Designing a nanobody against a GCN5-related N-acetyltransferase

The nanobody covered a largely helical surface near the N terminus of a GCN5-related N-acetyltransferase from Desulforamulus, where nonpolar side chains lay among charged and polar ones. All structures and outcomes were computed rather than measured, with each effect judged by comparing predicted interfaces.

Target sequence: MIIRRALQKESLQLSALALRSKKFWGYNNDFIERCCQELVLSPEYIATSQVYVLKNEQIWGFYGMSGKDSEASLDYLFIEPSKINHGYGRSLWLHAVKKATELGFNSILIDSDPNAKGFYLAMGAKQIGEVSSGSIPGRLLPLFCYTIDRFTV

Starting nanobody: QVQLVESGGGLVQAGGSLRLSCAASGYNPSIIVTGWFRQAPGKEREGVAAMLTKSDPKLYADSVKGRFTISRDKGKNTVYLQMDSLKPEDTATYYCAALGIGDEGEAFDQWGQGTQVTVSS

Predicted starting complex, target first:
């Protein structure tokens, strides 16, 4: 089991994983089609952002994180449906926090799927508001913030 | 069960043009995204261009913007990559890839076998 940087050639594989995850949580095909532009990862995003896969013989999950100034944005965190509830989401989250810390970010913002609120609360993020969905007019997403604790002398 | 078949590769002089085709086949394929990737010897496979089937926009790598154009035949499951003003650094194996939804609603990705493009100086 390893966490490694994603490859550009994996962009559609990771996009497919994200779509399978959304369908697993009960979203219908019409909703999935409306979200495709938001859910599909480009090779350029992989090349220019922090995209990491959790892999054994196959990719079981991934995260994508971008950011500027002092704030990171966790844009993707998805686990293959058959691998949910094995601690892999937490493993990817902890890797993302470590990477954000190494890159000098002070916080991580998450536009969370409503079904993932419990996960981010358990990871120690706090809901600080709501944001409009970019793909679904009228839909609001919980906005979470995780503050990166730095012990400063 | 979607199959992707590339065609149109070959040898061309610098400054020339080629048009690649990617034909998708299979019972009732539901393709969401079609993209072109390329791999030069000793390099990682990189994205070149992509389009969503039901919407604009189209995406291009910075290295090909203004020279390459992705398009599709609305009446057929064929996506094209028009490559103009070709440079020796465009030499690579070009792969078509697609993201789709299967008959049971499962998302999948699929690759073609690749076609060689060689640009001589």
């Amino acid at each position: 089991m390893i966490i490694r940087r994603a490859l550009q050639k994996e962009s559609l594989q990771l996009s497919a994983l994200a779509l399978r995850s959304k369908k697993f949580w009960g979203y219908n095909n019409d909703f999935i089609e409306r979200c495709c532009q938001e859910l599909v990862l480009s090779p350029e995003y992989i090349a220019t952002s922090q995209v990491y896969v959790l892999k054994n013989e196959q990719i079981w999950g991934f995260y994508g994180m971008s950011g500027k100034d002092s704030e990171a944005s966790l844009d993707y965190l998805f686990i293959e449906p058959s691998k949910i509830n094995h601690g892999y989401g937490r493993s990817l989250w902890l890797h993302a926090v470590k990477k954000a810390t190494e890159l000098g970010f002070n916080s991580i913002l998450i536009d969370s799927d409503p079904n993932a609120k419990g996960f981010y609360l358990a990871m120690g993020a706090k809901q600080i508001g709501e944001v409009s969905s970019g793909s679904i007019p009228g839909r609001l997403l919980p906005l979470f913030c995780y503050t990166i604790d730095r012990f400063t002398v | 069960q979607v199959q992707l078949v590339e065609s149109g590769g070959g040898l061309v002089q610098a400054g020339g043009s080629l048009r690649l085709s990617c034909a998708a086949s299979g019972y009732n394929p539901s393709i969401i995204v079609t993209g072109w990737f390329r791999q030069a010897p000793g390099k990682e496979r990189e994205g070149v261009a992509a389009m969503l089937t039901k919407s604009d926009p189209k995406l291009y790598a910075d290295s090909v913007k203004g020279r390459f154009t992705i398009s599709r035949d609305k009446g057929k499951n064929t996506v094209y990559l028009q490559m103009d003003s070709l440079k020796p650094e465009d030499t690579a194996t070009y792969y078509c890839a697609a993201l789709g939804i299967g008959d049971e609603g499962e998302a999948f990705d699929q690759w073609g076998q690749g076609t060689q493009v060689t640009v001589s100086s």

Numbering ran sequentially along each chain, without an antibody scheme. In the binder's CDR1 loop, I32 and V33 rested on target C36 and V40, respectively. In CDR2, L52 met target Q37, and K54 formed a salt bridge with target E33. In CDR3, L99 and A107 covered target A16 and L19, while D109 lay against target L12 and Q13. Framework residues F37, R45 and W111 gathered around target K9. This design served as the first lead.

Trial 1 made the CDR3 substitution E106I, which was predicted to be advantageous. The glutamate had only grazed target R20, whereas isoleucine packed against it. An acid might seem the natural partner for arginine, but this one had formed no salt bridge. Arginine also has a hydrocarbon stem, and covering it with a nonpolar side chain was probably worth more than a loose attraction between charges. The variant became the current lead.

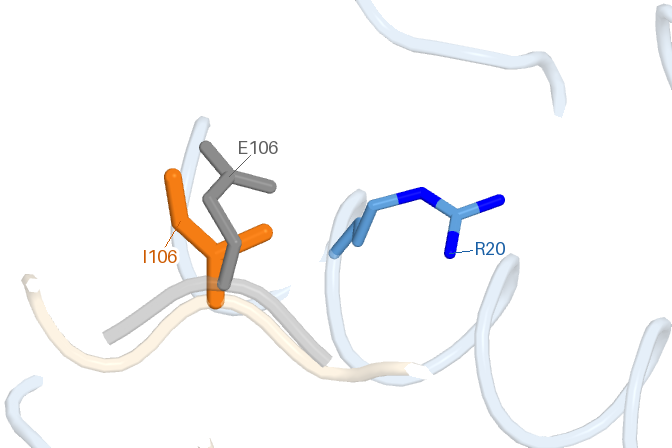
E106I is shown beside target R20, with the old side chain in gray, the new one in orange and the target residue in blue. Dashes in these pictures mark polar contacts in a single prediction; the text follows the consensus of the predictions, so the two can differ.

Trial 2 combined I32H, V33M and F108M and was strongly disfavored by the calculation. In the current lead, binder I32 lay on target C36, V33 on target L12 and V40, and F108 just reached target A16. The variant could not be placed reliably, so its contacts were unknown. A polar ring and a longer chain may have fitted poorly where two compact, branched CDR1 residues had sat, but no single substitution could be blamed.

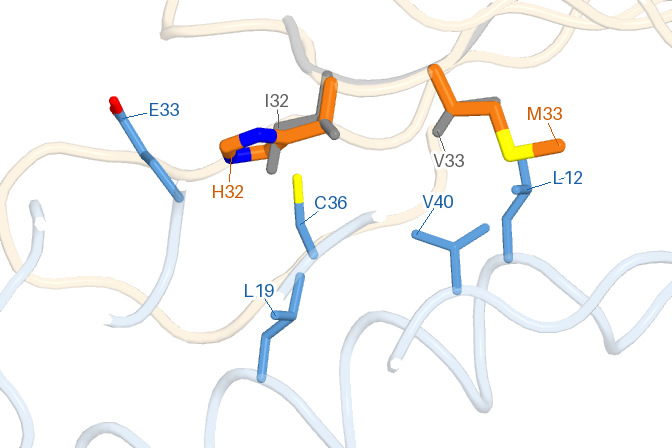
V33M and I32H are overlaid on the earlier design's pose, near target L12, L19, E33, C36 and V40.

In trial 3, S55T, I101L and D109V were together predicted to be tolerated, with no clear gain. Binder position 55 lost a faint contact with target Q37, and neither residue at 101 engaged the target steadily. Valine at 109 kept the contact with target L12 but lost Q13. Elsewhere, binder F37 gained target L12, while L99 lost target S15. These small exchanges may have balanced out, and the current lead was retained.

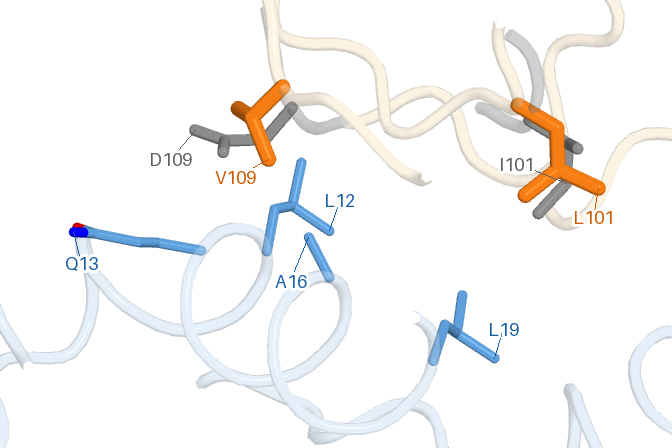
D109V and I101L are shown with target L12, Q13, A16 and L19.

Trial 4 tested L99G alone and gave a much poorer predicted binder. The leucine had spanned target S15, A16 and L19, neighbors on one face of a helix. With glycine, the model found no dependable arrangement of the complex. Removing the side chain probably left this mostly nonpolar patch uncovered, and it may also have loosened CDR3, since glycine allows the backbone unusual freedom.

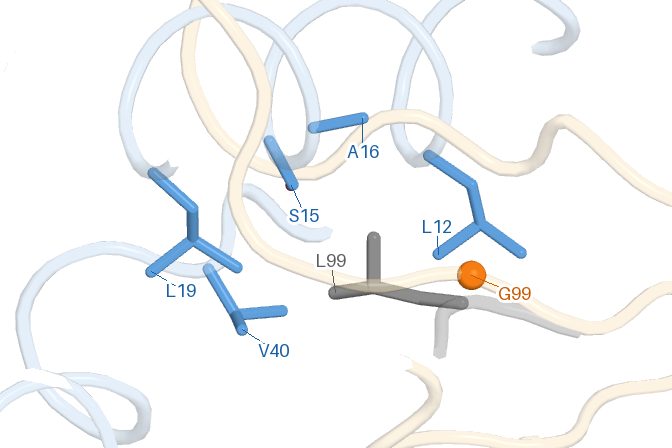
L99G is superimposed on the earlier design's pose, with target L12, S15, A16, L19 and V40.

Trial 5 introduced L52I, L59H and L99V, a set predicted to be severely damaging. Isoleucine at binder position 52 still met target Q37, while histidine at 59 lost a marginal contact with target S42. Valine at 99 lay on target L12 and A16, no longer on S15 or L19, and binder F37 gained target L12. The shorter reach of valine was a plausible cause, consistent with the glycine result, although the other two substitutions could have contributed.

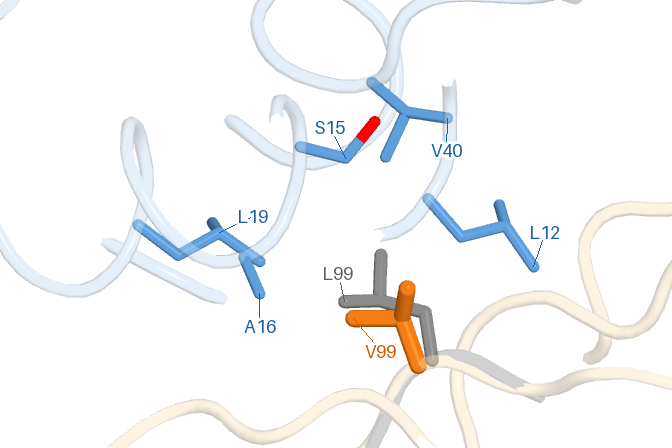
L99V is shown among target L12, S15, A16, L19 and V40.

Trial 6 made the substitution G105L, which the calculation heavily disfavored. Glycine had brushed target K23 and N29. Leucine lay against target L19, R20 and I32 and added a backbone hydrogen bond to R20, so the contacts alone did not explain the result. The loop may have needed a backbone shape that glycine adopts easily, or the added bulk may have shifted the binder. Despite its richer contacts, the variant was dropped.

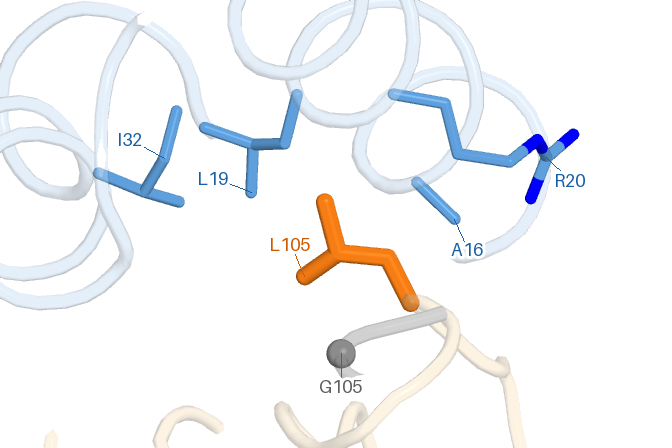
G105L is shown with target A16, L19, R20 and I32, with the old binder laid onto the new pose.

In trial 7, L52F produced a better predicted binder. Leucine in this CDR2 position had rested only on target Q37, whereas phenylalanine kept that contact and extended to V40. The broad aromatic ring probably helped by covering the glutamine and the nonpolar valine at once. The current lead now carried E106I and L52F.

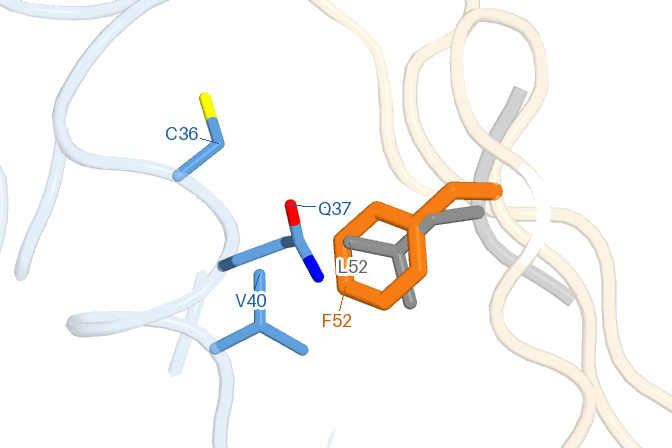
L52F is shown beside target C36, Q37 and V40.

Trial 8 tested T34M in CDR1, and the calculation was indifferent to it. Neither threonine nor methionine made lasting contact with the target. Although this position followed two interface residues in the sequence, a longer side chain there found no partner, and the substitution was not kept.

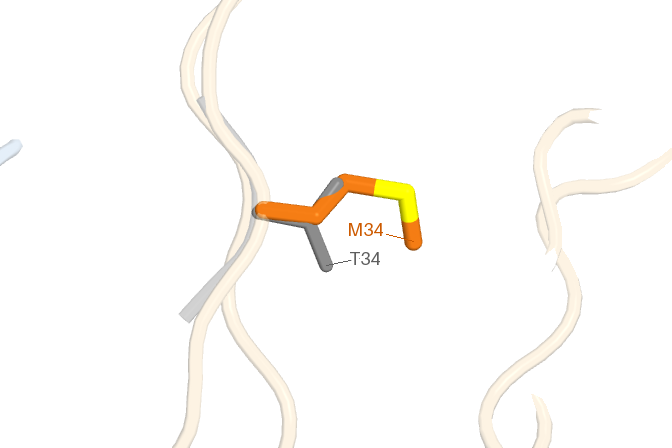
T34M is shown with no target residue close enough to be drawn.

Trial 9 brought together A97W, G105Y and F108I in CDR3 and was predicted to be highly damaging. The original residues had made only glancing contacts: A97 with target L12, G105 with target K23 and N29, and F108 with target A16 and R20. No trustworthy pose emerged for the variant. Large rings in place of two very small residues may have crowded the loop or the interface. This agreed with the result for G105L, but the three effects could not be separated.

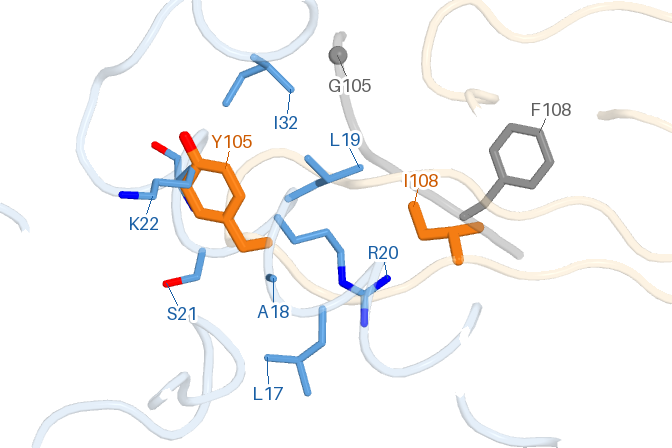
G105Y and F108I are overlaid on the earlier design's pose, near target L17 through K22 and I32.

Trial 10 combined P57K, E104D and D109V and was favored by the calculation. Binder positions 57 and 104 remained at the fringe of target Q37 and K23, respectively. Valine at 109 kept target L12, a suitable nonpolar partner, and lost Q13. Binder F37 gained target L12, L99 lost target S15, and S55 formed a new hydrogen bond to target Q37.

D109V and the same packing changes had appeared in trial 3 without benefit, which made the hydrogen bond a notable difference. Replacing the rigid proline may have let CDR2 settle closer to the target, although no variant isolated that effect. All three substitutions passed into the current lead.

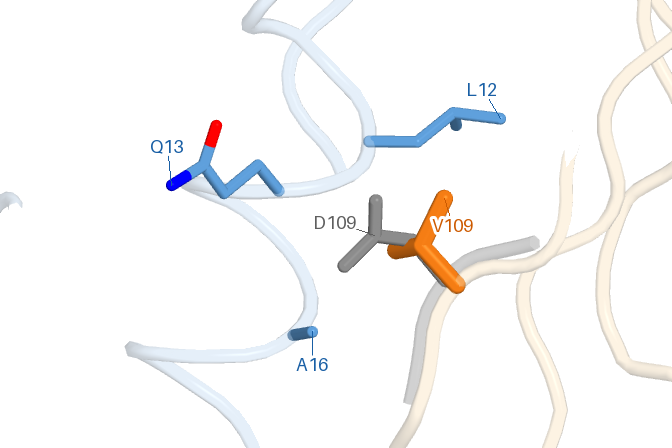
D109V is shown with target L12, Q13 and A16.

In trial 11, S30T was predicted to be neutral. This CDR1 position had no stable contact with the target as either serine or threonine, so the extra methyl group apparently had nothing to cover. Serine stayed.

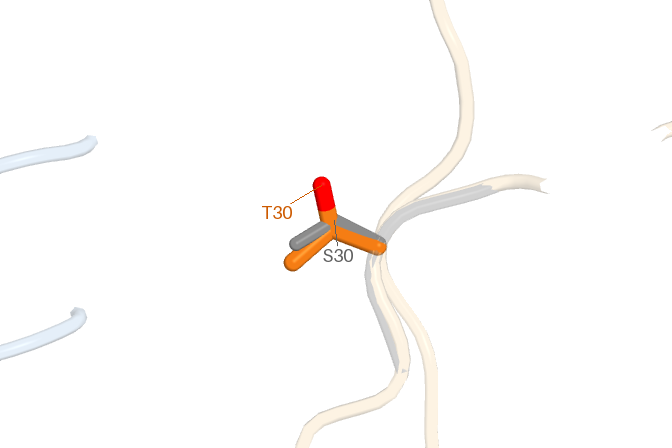
S30T is shown without target residues, as none lay near enough to draw.

Trial 12 introduced I32L, S55T and G100Y, giving a predicted binder about equal to the current lead. Leucine at binder position 32 preserved the contact with target C36, which F52 now also reached. Threonine at 55, bearing a hydroxyl like serine, kept the hydrogen bond to target Q37 and added some packing against it. Position 100 had no steady partner even as tyrosine. The existing interactions seemed to accept close chemical relatives, but the added contacts brought no net gain, and the set was not adopted.

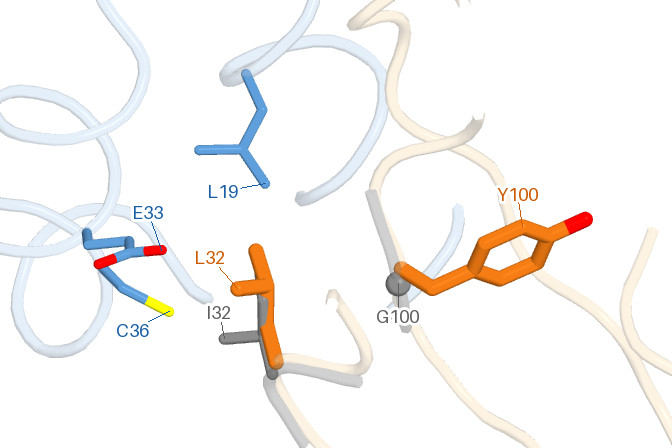
I32L and G100Y are shown with target L19, E33 and C36.

Trial 13 tested V33D, A97S and L99Y, and the result was a far poorer predicted binder. Binder V33 had covered target V40, A97 had skimmed target L12, and L99 had covered target A16 and L19. The variant's position on the target was too uncertain to assign contacts. Burying an aspartate against valine would strip water from a charge without supplying a partner, and tyrosine may have been too large for the leucine's site. Either could have accounted for the loss, and a role for A97S was not excluded.

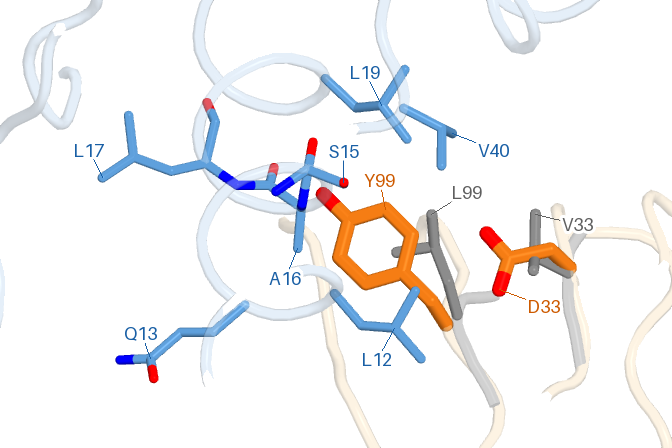
L99Y and V33D are superimposed on the earlier design's pose, with target residues including L12, A16, L19 and V40.

Trial 14 made the substitution F52L, which was disfavored by the calculation. The restored leucine held target Q37 but lost V40, and a new contact between binder V33 and target L12 evidently did not compensate. This reversal of trial 7 in a later background strengthened the inference that the ring's reach mattered. Phenylalanine was retained.

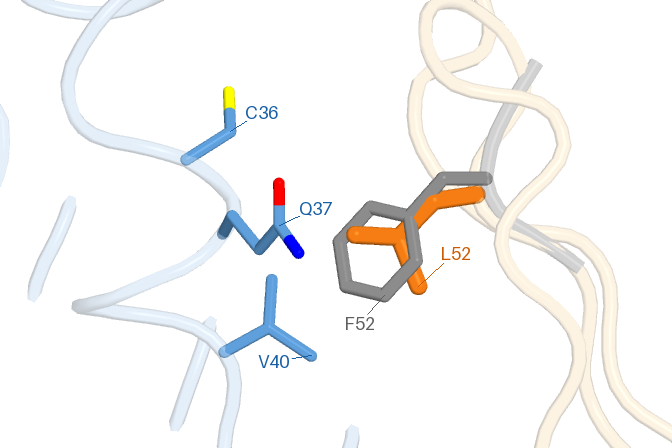
F52L is shown next to target C36, Q37 and V40.

In trial 15, I101L was predicted to be tolerated and left the comparison essentially level. A slight contact with target I32 gave way to an equally slight one with target E33. This CDR3 position seemed too peripheral for side-chain branching to matter, and the current lead stood.

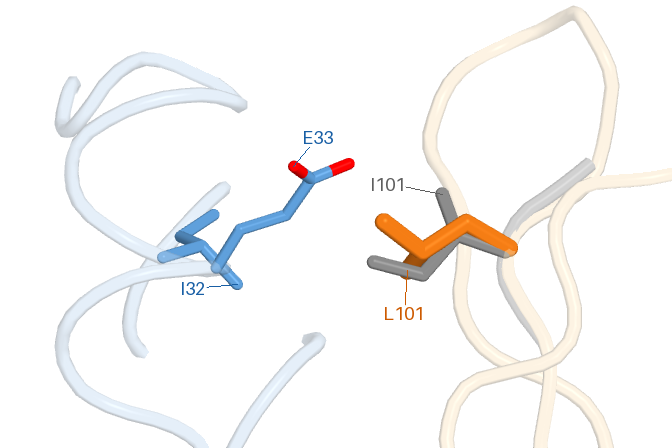
I101L is shown near target I32 and E33.

Trial 16 combined P29G, K54R and K58P, which the calculation neither favored nor disfavored. Binder positions 29 and 58 lacked persistent target contacts before and after. Arginine at 54 preserved the salt bridge to target E33, suggesting that either positive side chain could serve. None of these substitutions was carried forward.

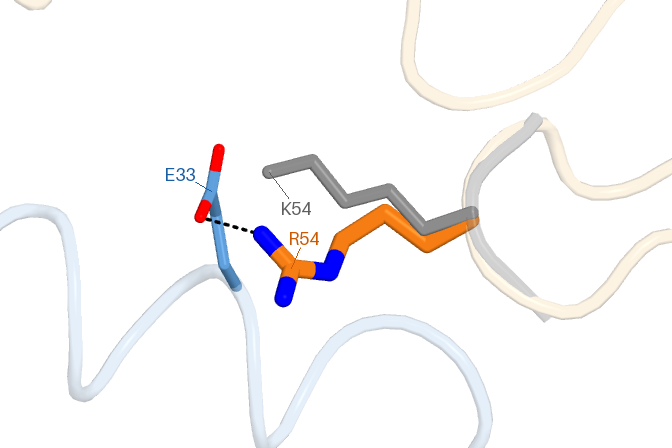
K54R is shown with target E33.

The best design overall was the one from trial 10, carrying L52F, P57K, E104D, E106I and D109V. It was a far better predicted binder than the starting nanobody, and its interface was modelled with confidence.

Final nanobody: QVQLVESGGGLVQAGGSLRLSCAASGYNPSIIVTGWFRQAPGKEREGVAAMFTKSDKKLYADSVKGRFTISRDKGKNTVYLQMDSLKPEDTATYYCAALGIGDDGIAFVQWGQGTQVTVSS

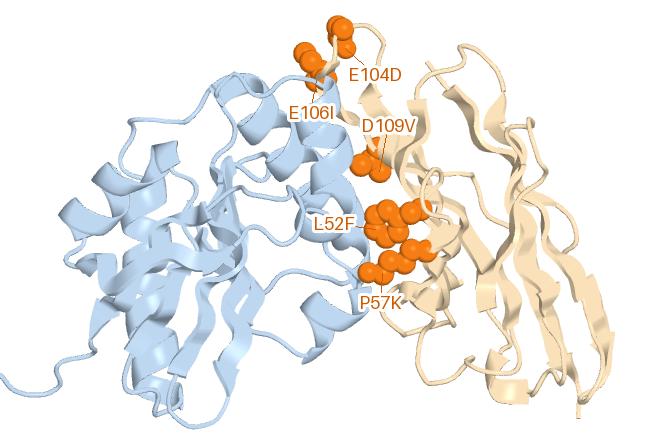
The whole final complex is shown with the target in pale blue, the binder in pale orange and the side chains that differ from the start as orange spheres.

Overall, the predictions favored nonpolar side chains sized to their sites. The clearest cases were leucine at binder position 99 over target A16 and L19, phenylalanine at 52 across target Q37 and V40, and isoleucine at 106 against target R20. The favored design also placed aliphatic residues at 32, 33 and 109 against target C36, V40 and L12, respectively, although these positions were varied only in combinations. A positive residue at 54 paired with target E33, and a hydroxyl at 55 with target Q37. The framework contacts around target K9 and the backbone hydrogen bond from binder A107 to target R20 persisted but were never tested.

The predictions argued against shrinking binder positions 52 or 99 and against putting a bulky residue in place of G105. With less certainty, they also disfavored polar or charged side chains at 32 and 33 and large rings at 97 and 99.